The target is the scytalone dehydratase-like protein Arp1: MPAKVTPEDALYLSAIAFDWADSFDTKSANGQDWDRLRQILAPILNVDYSFLSGPRDESMTAEDFIAFASGENMLGSSLIDTQHLIGASKYNWISETVVQGAHQVRAAHQKYTDSTKATVEAKGHGHALVYIKYSKTGGEWKLCGIKPTMYWSEYNIAKIWGHGG

The starting antibody Fv, with VH and VL each numbered sequentially: VH: EVQLVESGGGLVQPGGSLRLSCAASGFSLRYYLMSWVRQAPGKGLEWVANIQDYFGNKYYLDSLKGRFTISRDNAKNSLYLQMNSLRAEDTAVYYCARDPRGNKRFFYPWGQGTLVTVSS VL: DIQMTQSPSSLSASVGDRVTITCRASQGDSLYLAWYQQKPGKAPKLLLYAADKLQSGVPSRFSGSGSGTDFTLTISSLQPEDFATYYCQQFDNNRFTFGQGTKVEIK

The predicted pose of the binder on its target:
């Protein structure tokens, strides 16, 4: 019988999932805090954003992942506001050292025409199951893989990602 | 360590063509905004072109559009600048530069530069 | 199109002086405002980003301020190694623009 993820581990993994989501959503006068995202990443990740026309890279470095995610034609744009709502999550051991979380996610996106944010150019919302892999690196749980799968999207998500210009 | 090395500069006649290369190491350039920046002798810095992030959108200094083309080869981890119909005012040191942060715009690191001289 | 104006074009100062260089950018986000130092024969070196954030390894005598259209680079106590040309840089509409530069000469 495969071991169950303990409640203590599940709580800690849920905090990592929140930090992942909120790293995109919370902005200050200085923009997003990408160091917060860096702190929860393993050094090497298995990334599969191919469903969303993004990279598929089985050994992507954490710095390269942050560079992708923070791109001007991705969620690092000052013209895009987001909210990634995490619903129910399920955690399973997939090996002796790796836990996979299946996370219900609704990701709302709104793009403005300019920095005044007075006029909305586009909306795009995803309804997804996001698979996140977690492993211990240096005695702490870290995000070591991510694969979004989308059930469906609303409005014009294609205008949000990859099509800035 | 993160490093950029330009090559391909040299002497070329007006109306000629030249292709500059920039070899990147220590990171996968396909995920970053990469730029060419030039500096004519005794003059200031002038941004030339960029290729942005994973999706690869390209932007140029307006006066150079149609003559210069930025590109990259992800398998070779290299950035290129194809320069056509060269003029004397294109004489400059050409730098390759990386923008490491998507929501803040600055260049780090820079390459050492490669000199292009356009004269008859 | 961003109009970038640096002042002064050049200056001379003594070791220990406080030096101020200004940059006016007609538009753009202060998160995109950066400052560079360039010594003869060398590539530019990043000093500050996001108008006032000091790059790792840059001495604390360098500081930045400003918002909107007016930005300032300050060297609180000029050192002999600070002889160089300084550039501001802005980004807007997917394009970068540099100021024309300020040459700092040590008396």
């Amino acid at each position: 019988m495969p071991a169950k993820v303990t409640p203590e581990d599940a709580l800690y993994l849920s905090a990592i999932a929140f930090d992942w989501a909120d790293s995109f959503d919370t902005k200050s006068a200085n923009g997003q805090d990408w160091d917060r995202l860096r702190q929860i990443l393993a050094p090497i990740l298995n990334v599969d954003y191919s469903f969303l026309s993004g990279p598929r890279d089985e050994s992507m470095t954490a710095e390269d992942f942050i560079a992708f995610a923070s791109g001007e034609n991705m969620l690092g744009s000052s013209l895009i506001d987001t909210q990634h709502l995490i619903g129910a999550s399920k955690y399973n051991w997939i090996s002796e050292t790796v836990v996979q979380g299946a996370h219900q996610v609704r990701a709302a996106h709104q793009k403005y025409t300019d920095s005044t944010k007075a006029t909305v150019e586009a909306k795009g919302h995803g309804h997804a199951l996001v698979y996140i892999k977690y492993s211990k690196t240096g005695g702490e749980w870290k995000l070591c893989g991510i694969k979004p799968t989308m059930y469906w999207s609303e409005y014009n998500i294609a205008k949000i990602w990859g099509h800035g210009g | 360590e993160v490093q950029l090395v330009e090559s391909g500069g040299g002497l070329v006649q007006p109306g000629g063509s030249l292709r500059l290369s920039c070899a990147a190491s220590g990171f996968s350039l396909r995920y970053y905004l990469m730029s060419w920046v030039r500096q004519a002798p005794g003059k200031g810095l002038e941004w030339v072109a960029n290729i942005q992030d994973y999706f690869g959108n390209k932007y140029y200094l307006d006066s150079l559009k149609g003559r210069f083309t930025i590109s990259r080869d992800n398998a070779k981890n290299s950035l290129y600048l194809q320069m056509n119909s060269l003029r004397a005012e294109d004489t400059a040191v050409y730098y390759c530069a990386r923008d490491p942060r998507g929501n803040k715009r600055f260049f780090y690191p820079w390459g050492q530069g490669t000199l292009v001289t356009v004269s008859s | 199109d961003i109009q970038m104006t640096q002042s002064p074009s050049s200056l001379s100062a003594s070791v220990g002086d406080r030096v101020t260089i200004t940059c006016r950018a007609s538009q753009g986000d202060s998160l995109y405002l950066a400052w560079y130092q360039q010594k003869p024969g060398k590539a530019p070196k990043l000093l500050l980003y996001a108008a006032d954030k000091l790059q790792s390894g840059v001495p604390s005598r360098f500081s930045g301020s400003g918002s909107g259209t007016d930005f300032t680079l300050t060297i609180s106590s000029l050192q002999p190694e600070d002889f160089a040309t300084y550039y501001c840089q802005q980004f807007d509409n997917n394009r970068f623009t540099f100021g024309q530069g300020t040459k700092v000469e040590i008396k």

All structures and binding changes here are computer predictions, with nothing measured at the bench.

Q: What does VH Tyr54Leu + Asn103Ala do to the starting design?

A: Predicted binding is far weaker, and the mutant cannot be placed reliably. VH Tyr54 lies against target Gly54, Pro55 and Phe68, while VH Asn103 hydrogen-bonds to target Gln32 and Trp34. The swaps remove a ring and an amide, and either loss could matter. The start remains the incumbent.

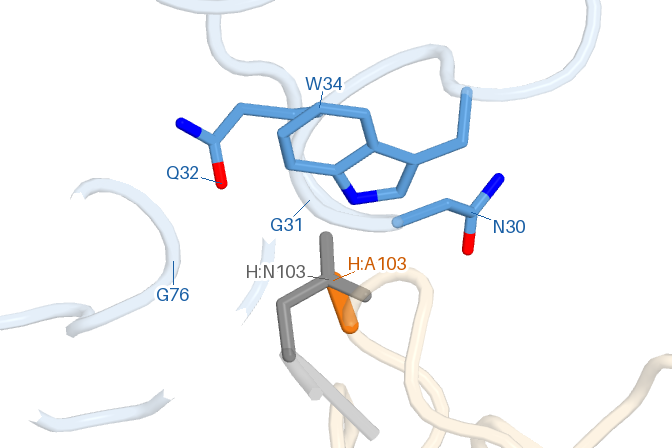
VH Asn103Ala near target Gln32 and Trp34, with the old side chain gray, the new one orange and target residues blue. Dashes in these pictures mark polar contacts in a single prediction; a bond that most other predictions lack is treated as absent in the text.

Q: How does VH Tyr31Asn + Gln52Ser + Asp53Lys + Lys104Ala fare?

A: Computed binding drops sharply, leaving no trustworthy complex. In the incumbent, VH Tyr31 covers target Pro55, Met60 and Asp64 and hydrogen-bonds to Asp57. VH Gln52 and Asp53 bond to target Asn73, and VH Lys104 to the backbone of target Asn30. With all these disturbed, no single swap can be blamed.

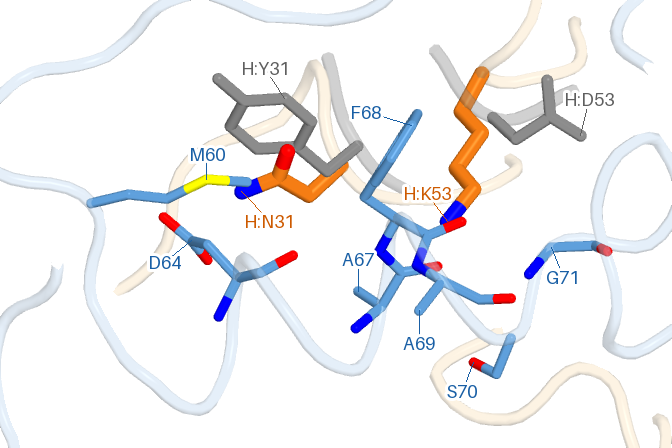
VH Tyr31Asn and Asp53Lys, overlaid on the earlier pose, near target Met60, Asp64 and Phe68.

Q: What about VH Asp53Arg + Gly102Tyr?

A: The mutant is expected to be a much weaker binder, and its position is uncertain. Arginine reverses the charge of a residue that hydrogen-bonds to target Asn73. VH Gly102 sits close enough to bond to target Ser70 through its backbone, so a tyrosine there may be too bulky.

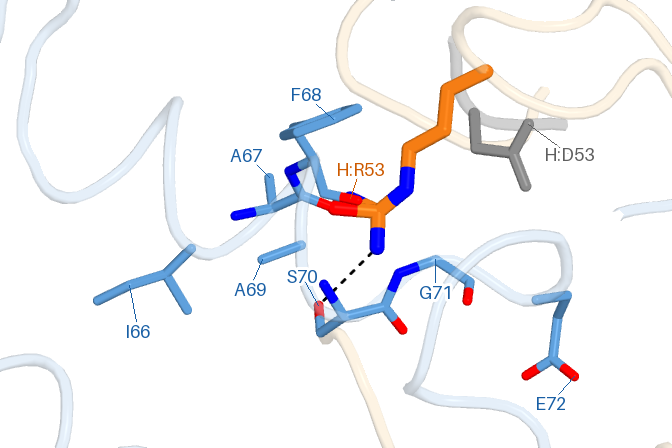
VH Asp53Arg beside target Ser70, Gly71 and Glu72.

Q: What follows from VH Tyr32Lys + Tyr54Trp?

A: The modelled interface deteriorates. VH Lys32 forms a salt bridge with target Asp64, which the tyrosine both touched and hydrogen-bonded. VH Trp54 keeps the old ring's neighbours but shifts its backbone partner from target Gly54 to Ser53. Nearby, VH Ser28 and Tyr31 lose their bonds to target Asp64 and Asp57, apparently more than the salt bridge repays.

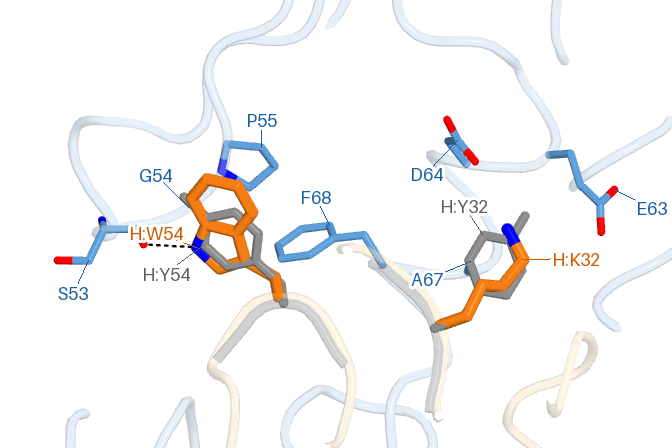
VH Tyr54Trp and Tyr32Lys with target Gly54, Pro55, Asp64 and Ala67.

Q: And VH Gln52Leu + Asn103Glu + VL Leu31Arg + Tyr32His?

A: Predicted binding is weaker. VH Leu52 cannot hydrogen-bond to target Asn73, and VH Glu103 still rests on target Trp34 but loses the bonds to it and Gln32. VL Arg31 meets target Asn30 as leucine did, while VL His32 lets go of target Ser78. The lost polar contacts probably add up.

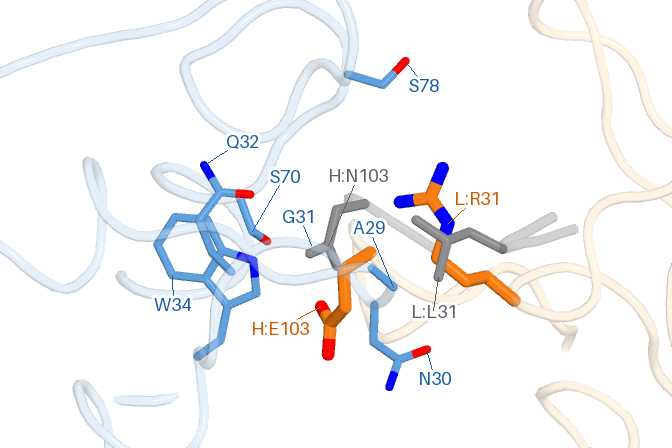
VH Asn103Glu and VL Leu31Arg near target Asn30, Gln32 and Trp34.

Q: How does VH Tyr32Trp + VL Phe91Leu compare?

A: Computed binding goes up, and this mutant becomes the incumbent. VH Trp32 keeps a hydrogen bond to target Asp64 and spreads over Glu63 and Ala67 on the same helix. Neither residue at VL 91 makes lasting contact, so the broader ring is the likelier cause, though it is not tested alone. The gain comes despite VH Asp53 loosening its hold on target Asn73 and VH Lys104 releasing target Asn30.

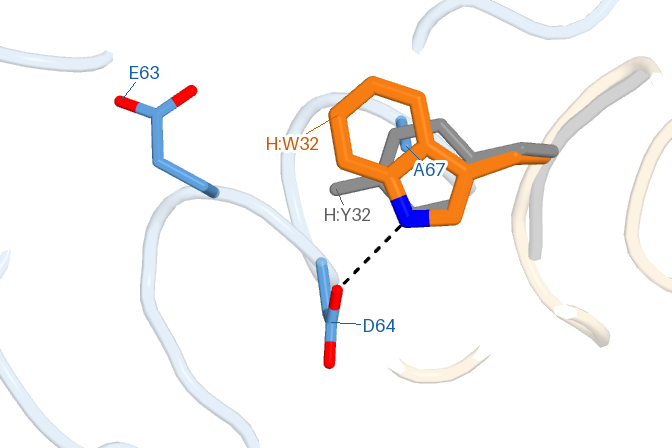
VH Tyr32Trp against target Glu63, Asp64 and Ala67.

Q: What happens with VH Arg101Ala + VL Leu31Ile?

A: The modelled interface improves, and both swaps are carried forward. VH Ala101 keeps the contact with target Ala67 but gives up Gly71 and the Ser70 backbone. VH Arg105 now bonds to that backbone and pairs with target Glu72, and VH Asn57 reaches the backbone of target Gly162. Trimming one arginine may let the other settle in. VL Ile31 touches target Asn30 as before.

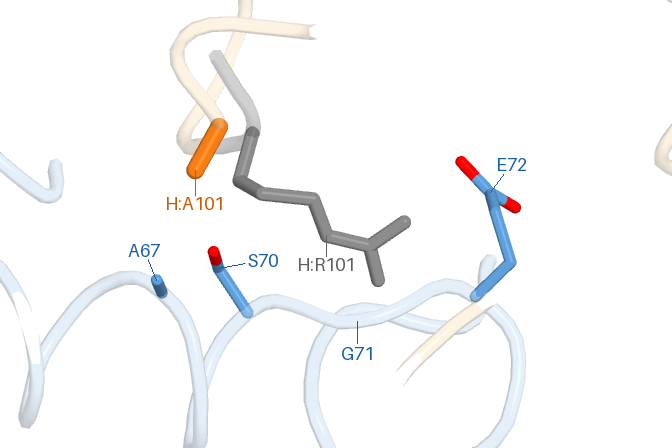
VH Arg101Ala near target Ala67, Ser70, Gly71 and Glu72.

Q: Where does VH Tyr31Met + Asn57Arg + Tyr59Asn + VL Leu91Val lead?

A: The mutant is far inferior by the score. VH Met31 preserves the packing against target Pro55, Met60 and Asp64 but has no hydroxyl for Asp57. The swaps at VH 57 and 59 lose backbone bonds to target Gly162 and Gly165, and VL Val91 no longer grazes target Glu72. VH Ser28 and Arg105 also lose hydrogen bonds, so retained packing seems insufficient.

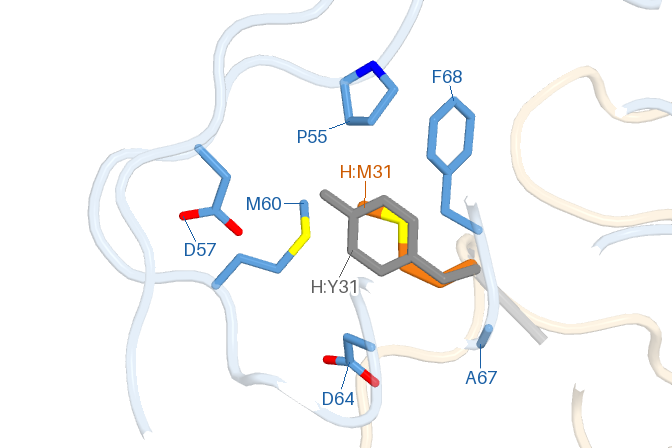
VH Tyr31Met with target Pro55, Asp57, Met60 and Asp64.

Q: What comes of VH Phe55Arg + Arg105Leu?

A: Predicted binding is much weaker. VH Phe55 nestles among target Phe68, Met74 and Gly162, whereas arginine leaves this largely nonpolar patch for Asn73. VH Leu105 can neither pair with target Glu72 nor bond to the Ser70 backbone. Each site receives chemistry that looks ill suited to it.

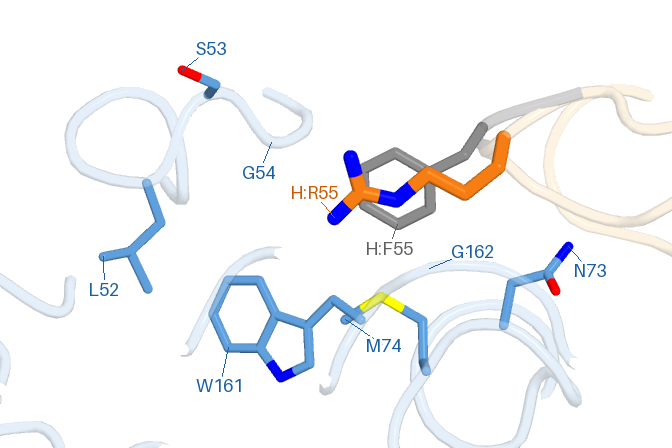
VH Phe55Arg near target Asn73, Met74 and Gly162.

Q: How about VH Ser28Asn + Arg30Gln + Gln52Arg + Asn57Ser?

A: Computed binding is about level, and the incumbent stays. A salt bridge from VH Arg30 to target Asp57 disappears, while one from VH Arg52 to target Glu72 appears. VH Asn28 holds target Asp64 through its own backbone, and VH Ser57 bonds to target Asn73 instead of Gly162. Gains and losses seem to cancel.

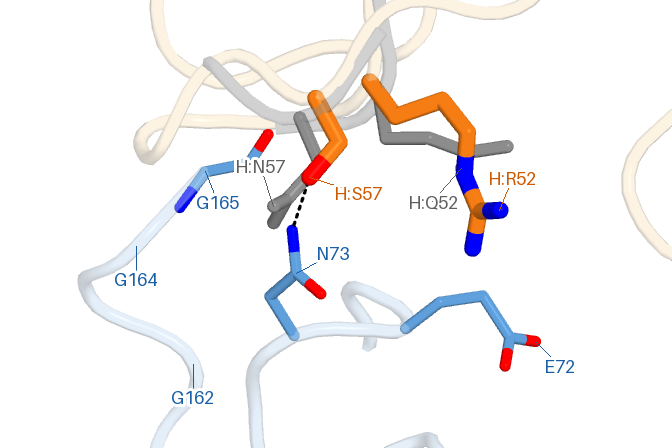
VH Asn57Ser and Gln52Arg near target Glu72, Asn73 and Gly162.

Q: What is the effect of VH Arg105Ser + VL Ile31Asp?

A: The modelled interface deteriorates badly. Serine lacks the reach and charge that tie VH Arg105 to target Ser70 and Glu72, and VL Asp31 loses touch with target Asn30. VH Asp53 picks up contacts along target Gly71 to Asn73 without making up the difference. As with leucine, losing the arginine is a plausible cause.

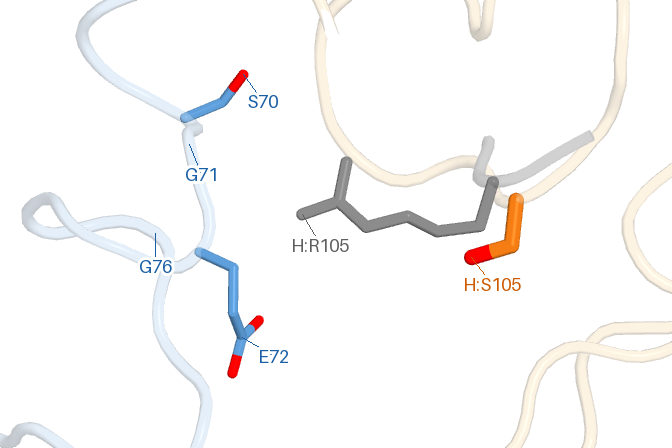
VH Arg105Ser beside target Ser70 and Glu72.

Q: What does VH Tyr31Gly + Trp32Phe + Phe55Arg + Asn57Phe bring?

A: A far weaker binder is expected, with no dependable binding mode. Glycine removes the ring over target Pro55 and Met60, and the side chain of VH Phe32 cannot donate a hydrogen bond to target Asp64. VH Arg55 brings charge to the patch around target Met74, while VH Phe57 removes the amide near target Gly162. Their shares cannot be separated.

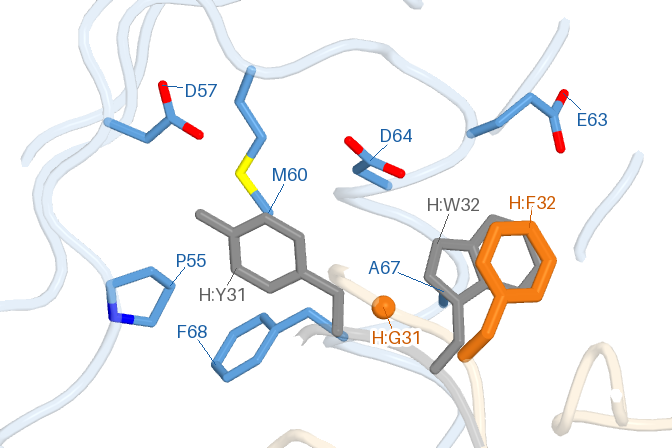
VH Tyr31Gly and Trp32Phe, overlaid on the earlier pose, near target Pro55, Met60 and Asp64.

Q: How does VH Asp99Leu + Gly102Ser + VL Ile31Leu + Leu91Phe turn out?

A: Predicted binding is stronger, making this the new incumbent. VH Ser102 keeps the backbone bond to target Ser70 and adds contact with Trp34, suggesting room for a small side chain. Both VL swaps restore starting residues, with Leu31 on target Asn30 and Phe91 now against target Glu72. VH Tyr31 and Gln52 gain backbone bonds to target Phe68 and Glu72, respectively. VH 99 makes no lasting contact either way, so any role is probably indirect, and credit stays with the group.

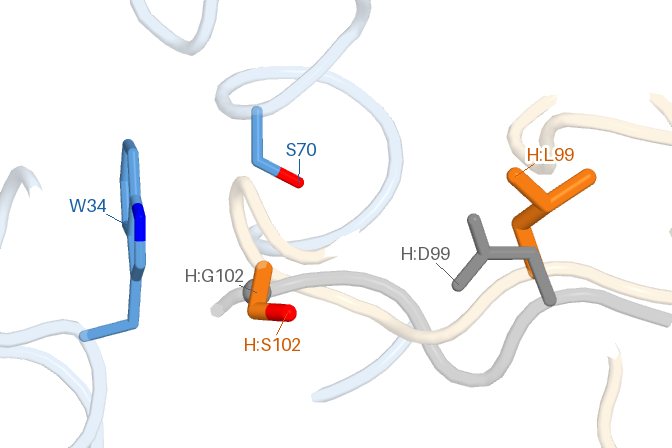
VH Gly102Ser and Asp99Leu with target Trp34 and Ser70.

Q: What about VH Trp32Asn + Phe55Glu?

A: Computed binding falls steeply, and the model cannot settle on a complex. Asparagine is probably too small to cover target Glu63 and Ala67. VH Phe55 now sits among target Ser53, Gly54, Met74, Trp161 and Gly162, where burying a glutamate's charge would likely be costly.

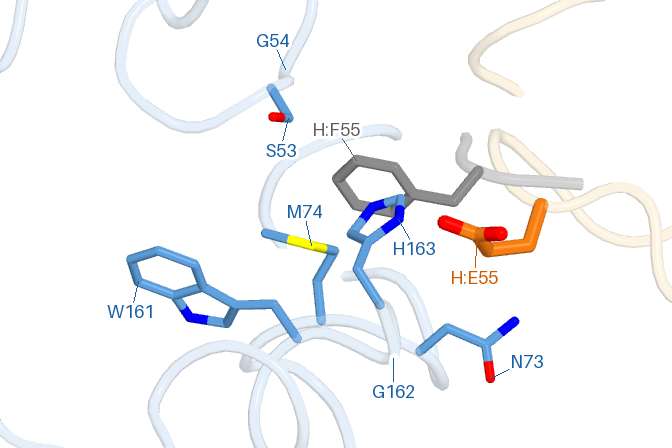
VH Phe55Glu near target Met74, Trp161 and Gly162.

Q: What happens with VH Tyr59Thr + VL Lys53Pro?

A: Predicted binding is essentially unchanged, so neither swap is kept. VH Tyr59 only brushes target Asn73, as VL Lys53 does target Asn30, and their replacements make no lasting contact. VH Asn103 shifts from target Gly76 toward Gln32 and Trp34, and VL Leu31 leaves target Asn30. These rim positions appear tolerant.

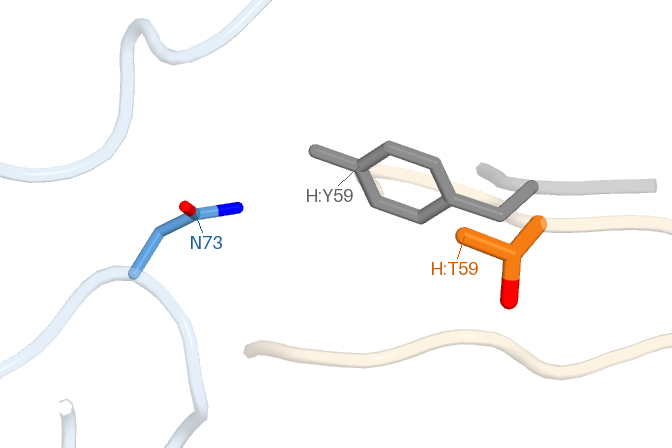
VH Tyr59Thr beside target Asn73.

Q: And VH Tyr31Asp + Phe55Tyr?

A: By the score this mutant is greatly inferior, and its placement is doubtful. VH Asp31 removes a well-packed ring and would put negative charge near target Asp57 and Asp64. That could suffice, so the effect of the added hydroxyl at VH 55, near target Met74 and Trp161, remains unknown.

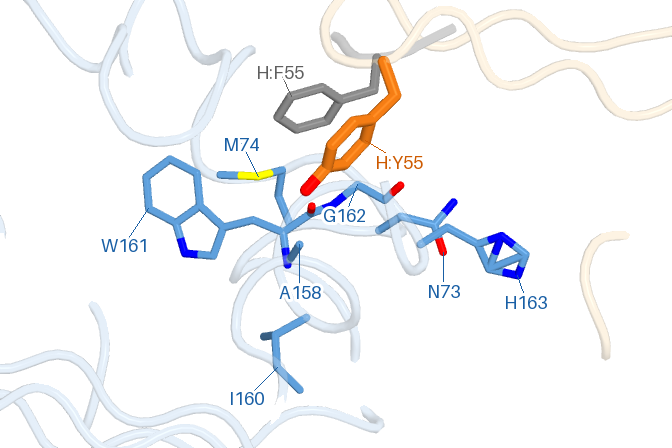
VH Phe55Tyr, overlaid on the earlier pose, near target Met74, Trp161 and Gly162.

Q: How does VH Phe27Tyr + Tyr31Arg fare?

A: It is expected to be a much weaker binder, with no reliable fit to the target. VH Phe27 only skims target Asp64, making position 31 the likelier cause. Arginine might complement target Asp57 and Asp64, but it probably cannot replace a ring lying against Pro55, Met60 and Phe68.

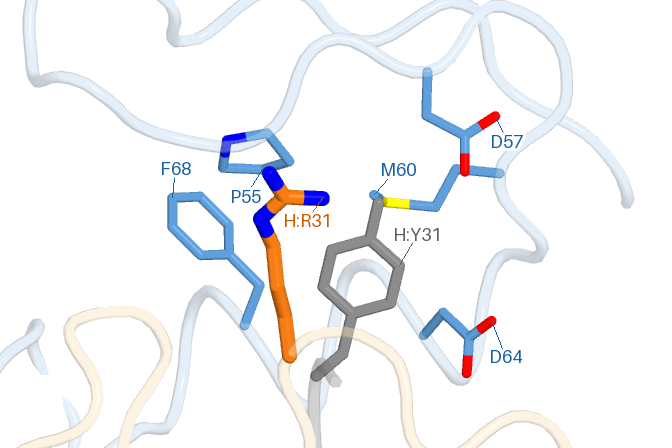
VH Tyr31Arg with target Pro55, Asp57, Met60, Asp64 and Phe68.

Q: Which design is best overall?

A: The one carrying VH Tyr32Trp + Asp99Leu + Arg101Ala + Gly102Ser, with VL back at its starting sequence. Its interface is modelled with confidence, and predicted binding is far stronger than at the start.

Its sequence is: VH: EVQLVESGGGLVQPGGSLRLSCAASGFSLRYWLMSWVRQAPGKGLEWVANIQDYFGNKYYLDSLKGRFTISRDNAKNSLYLQMNSLRAEDTAVYYCARLPASNKRFFYPWGQGTLVTVSS VL: DIQMTQSPSSLSASVGDRVTITCRASQGDSLYLAWYQQKPGKAPKLLLYAADKLQSGVPSRFSGSGSGTDFTLTISSLQPEDFATYYCQQFDNNRFTFGQGTKVEIK

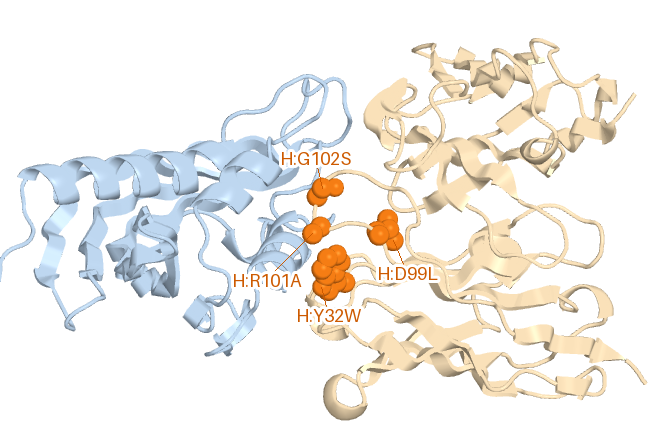
The final complex, with the target pale blue, the binder pale orange and side chains that differ from the start as orange spheres.

Q: What does this target want from a binder?

A: The predictions favor aromatic VH residues, though swaps were always tested in groups. Tyr31 covers target Pro55, Met60 and Phe68 while bonding to Asp57. Trp32 lies along target Glu63 and Ala67 and bonds to Asp64. Tyr54 meets target Gly54, Pro55 and Phe68, and Phe55 fills the patch by target Met74 and Trp161.

Around these, the models favor small VH residues, Ala101 and Ser102, against target Ala67 and Trp34. Polar VH side chains complete the fit: Asp53 for target Asn73, Asn103 for target Asn30 and Trp34, and positively charged Arg105 for target Ser70 and Glu72. VL contributes modestly, with Leu31 on target Asn30 and Phe91 on target Glu72.

The predictions argue against replacing VH Tyr31 or Arg105, putting charge at VH 55, shrinking VH 32, making VH 53 positive or adding a large ring at VH 102. A new salt bridge does not by itself promise stronger computed binding.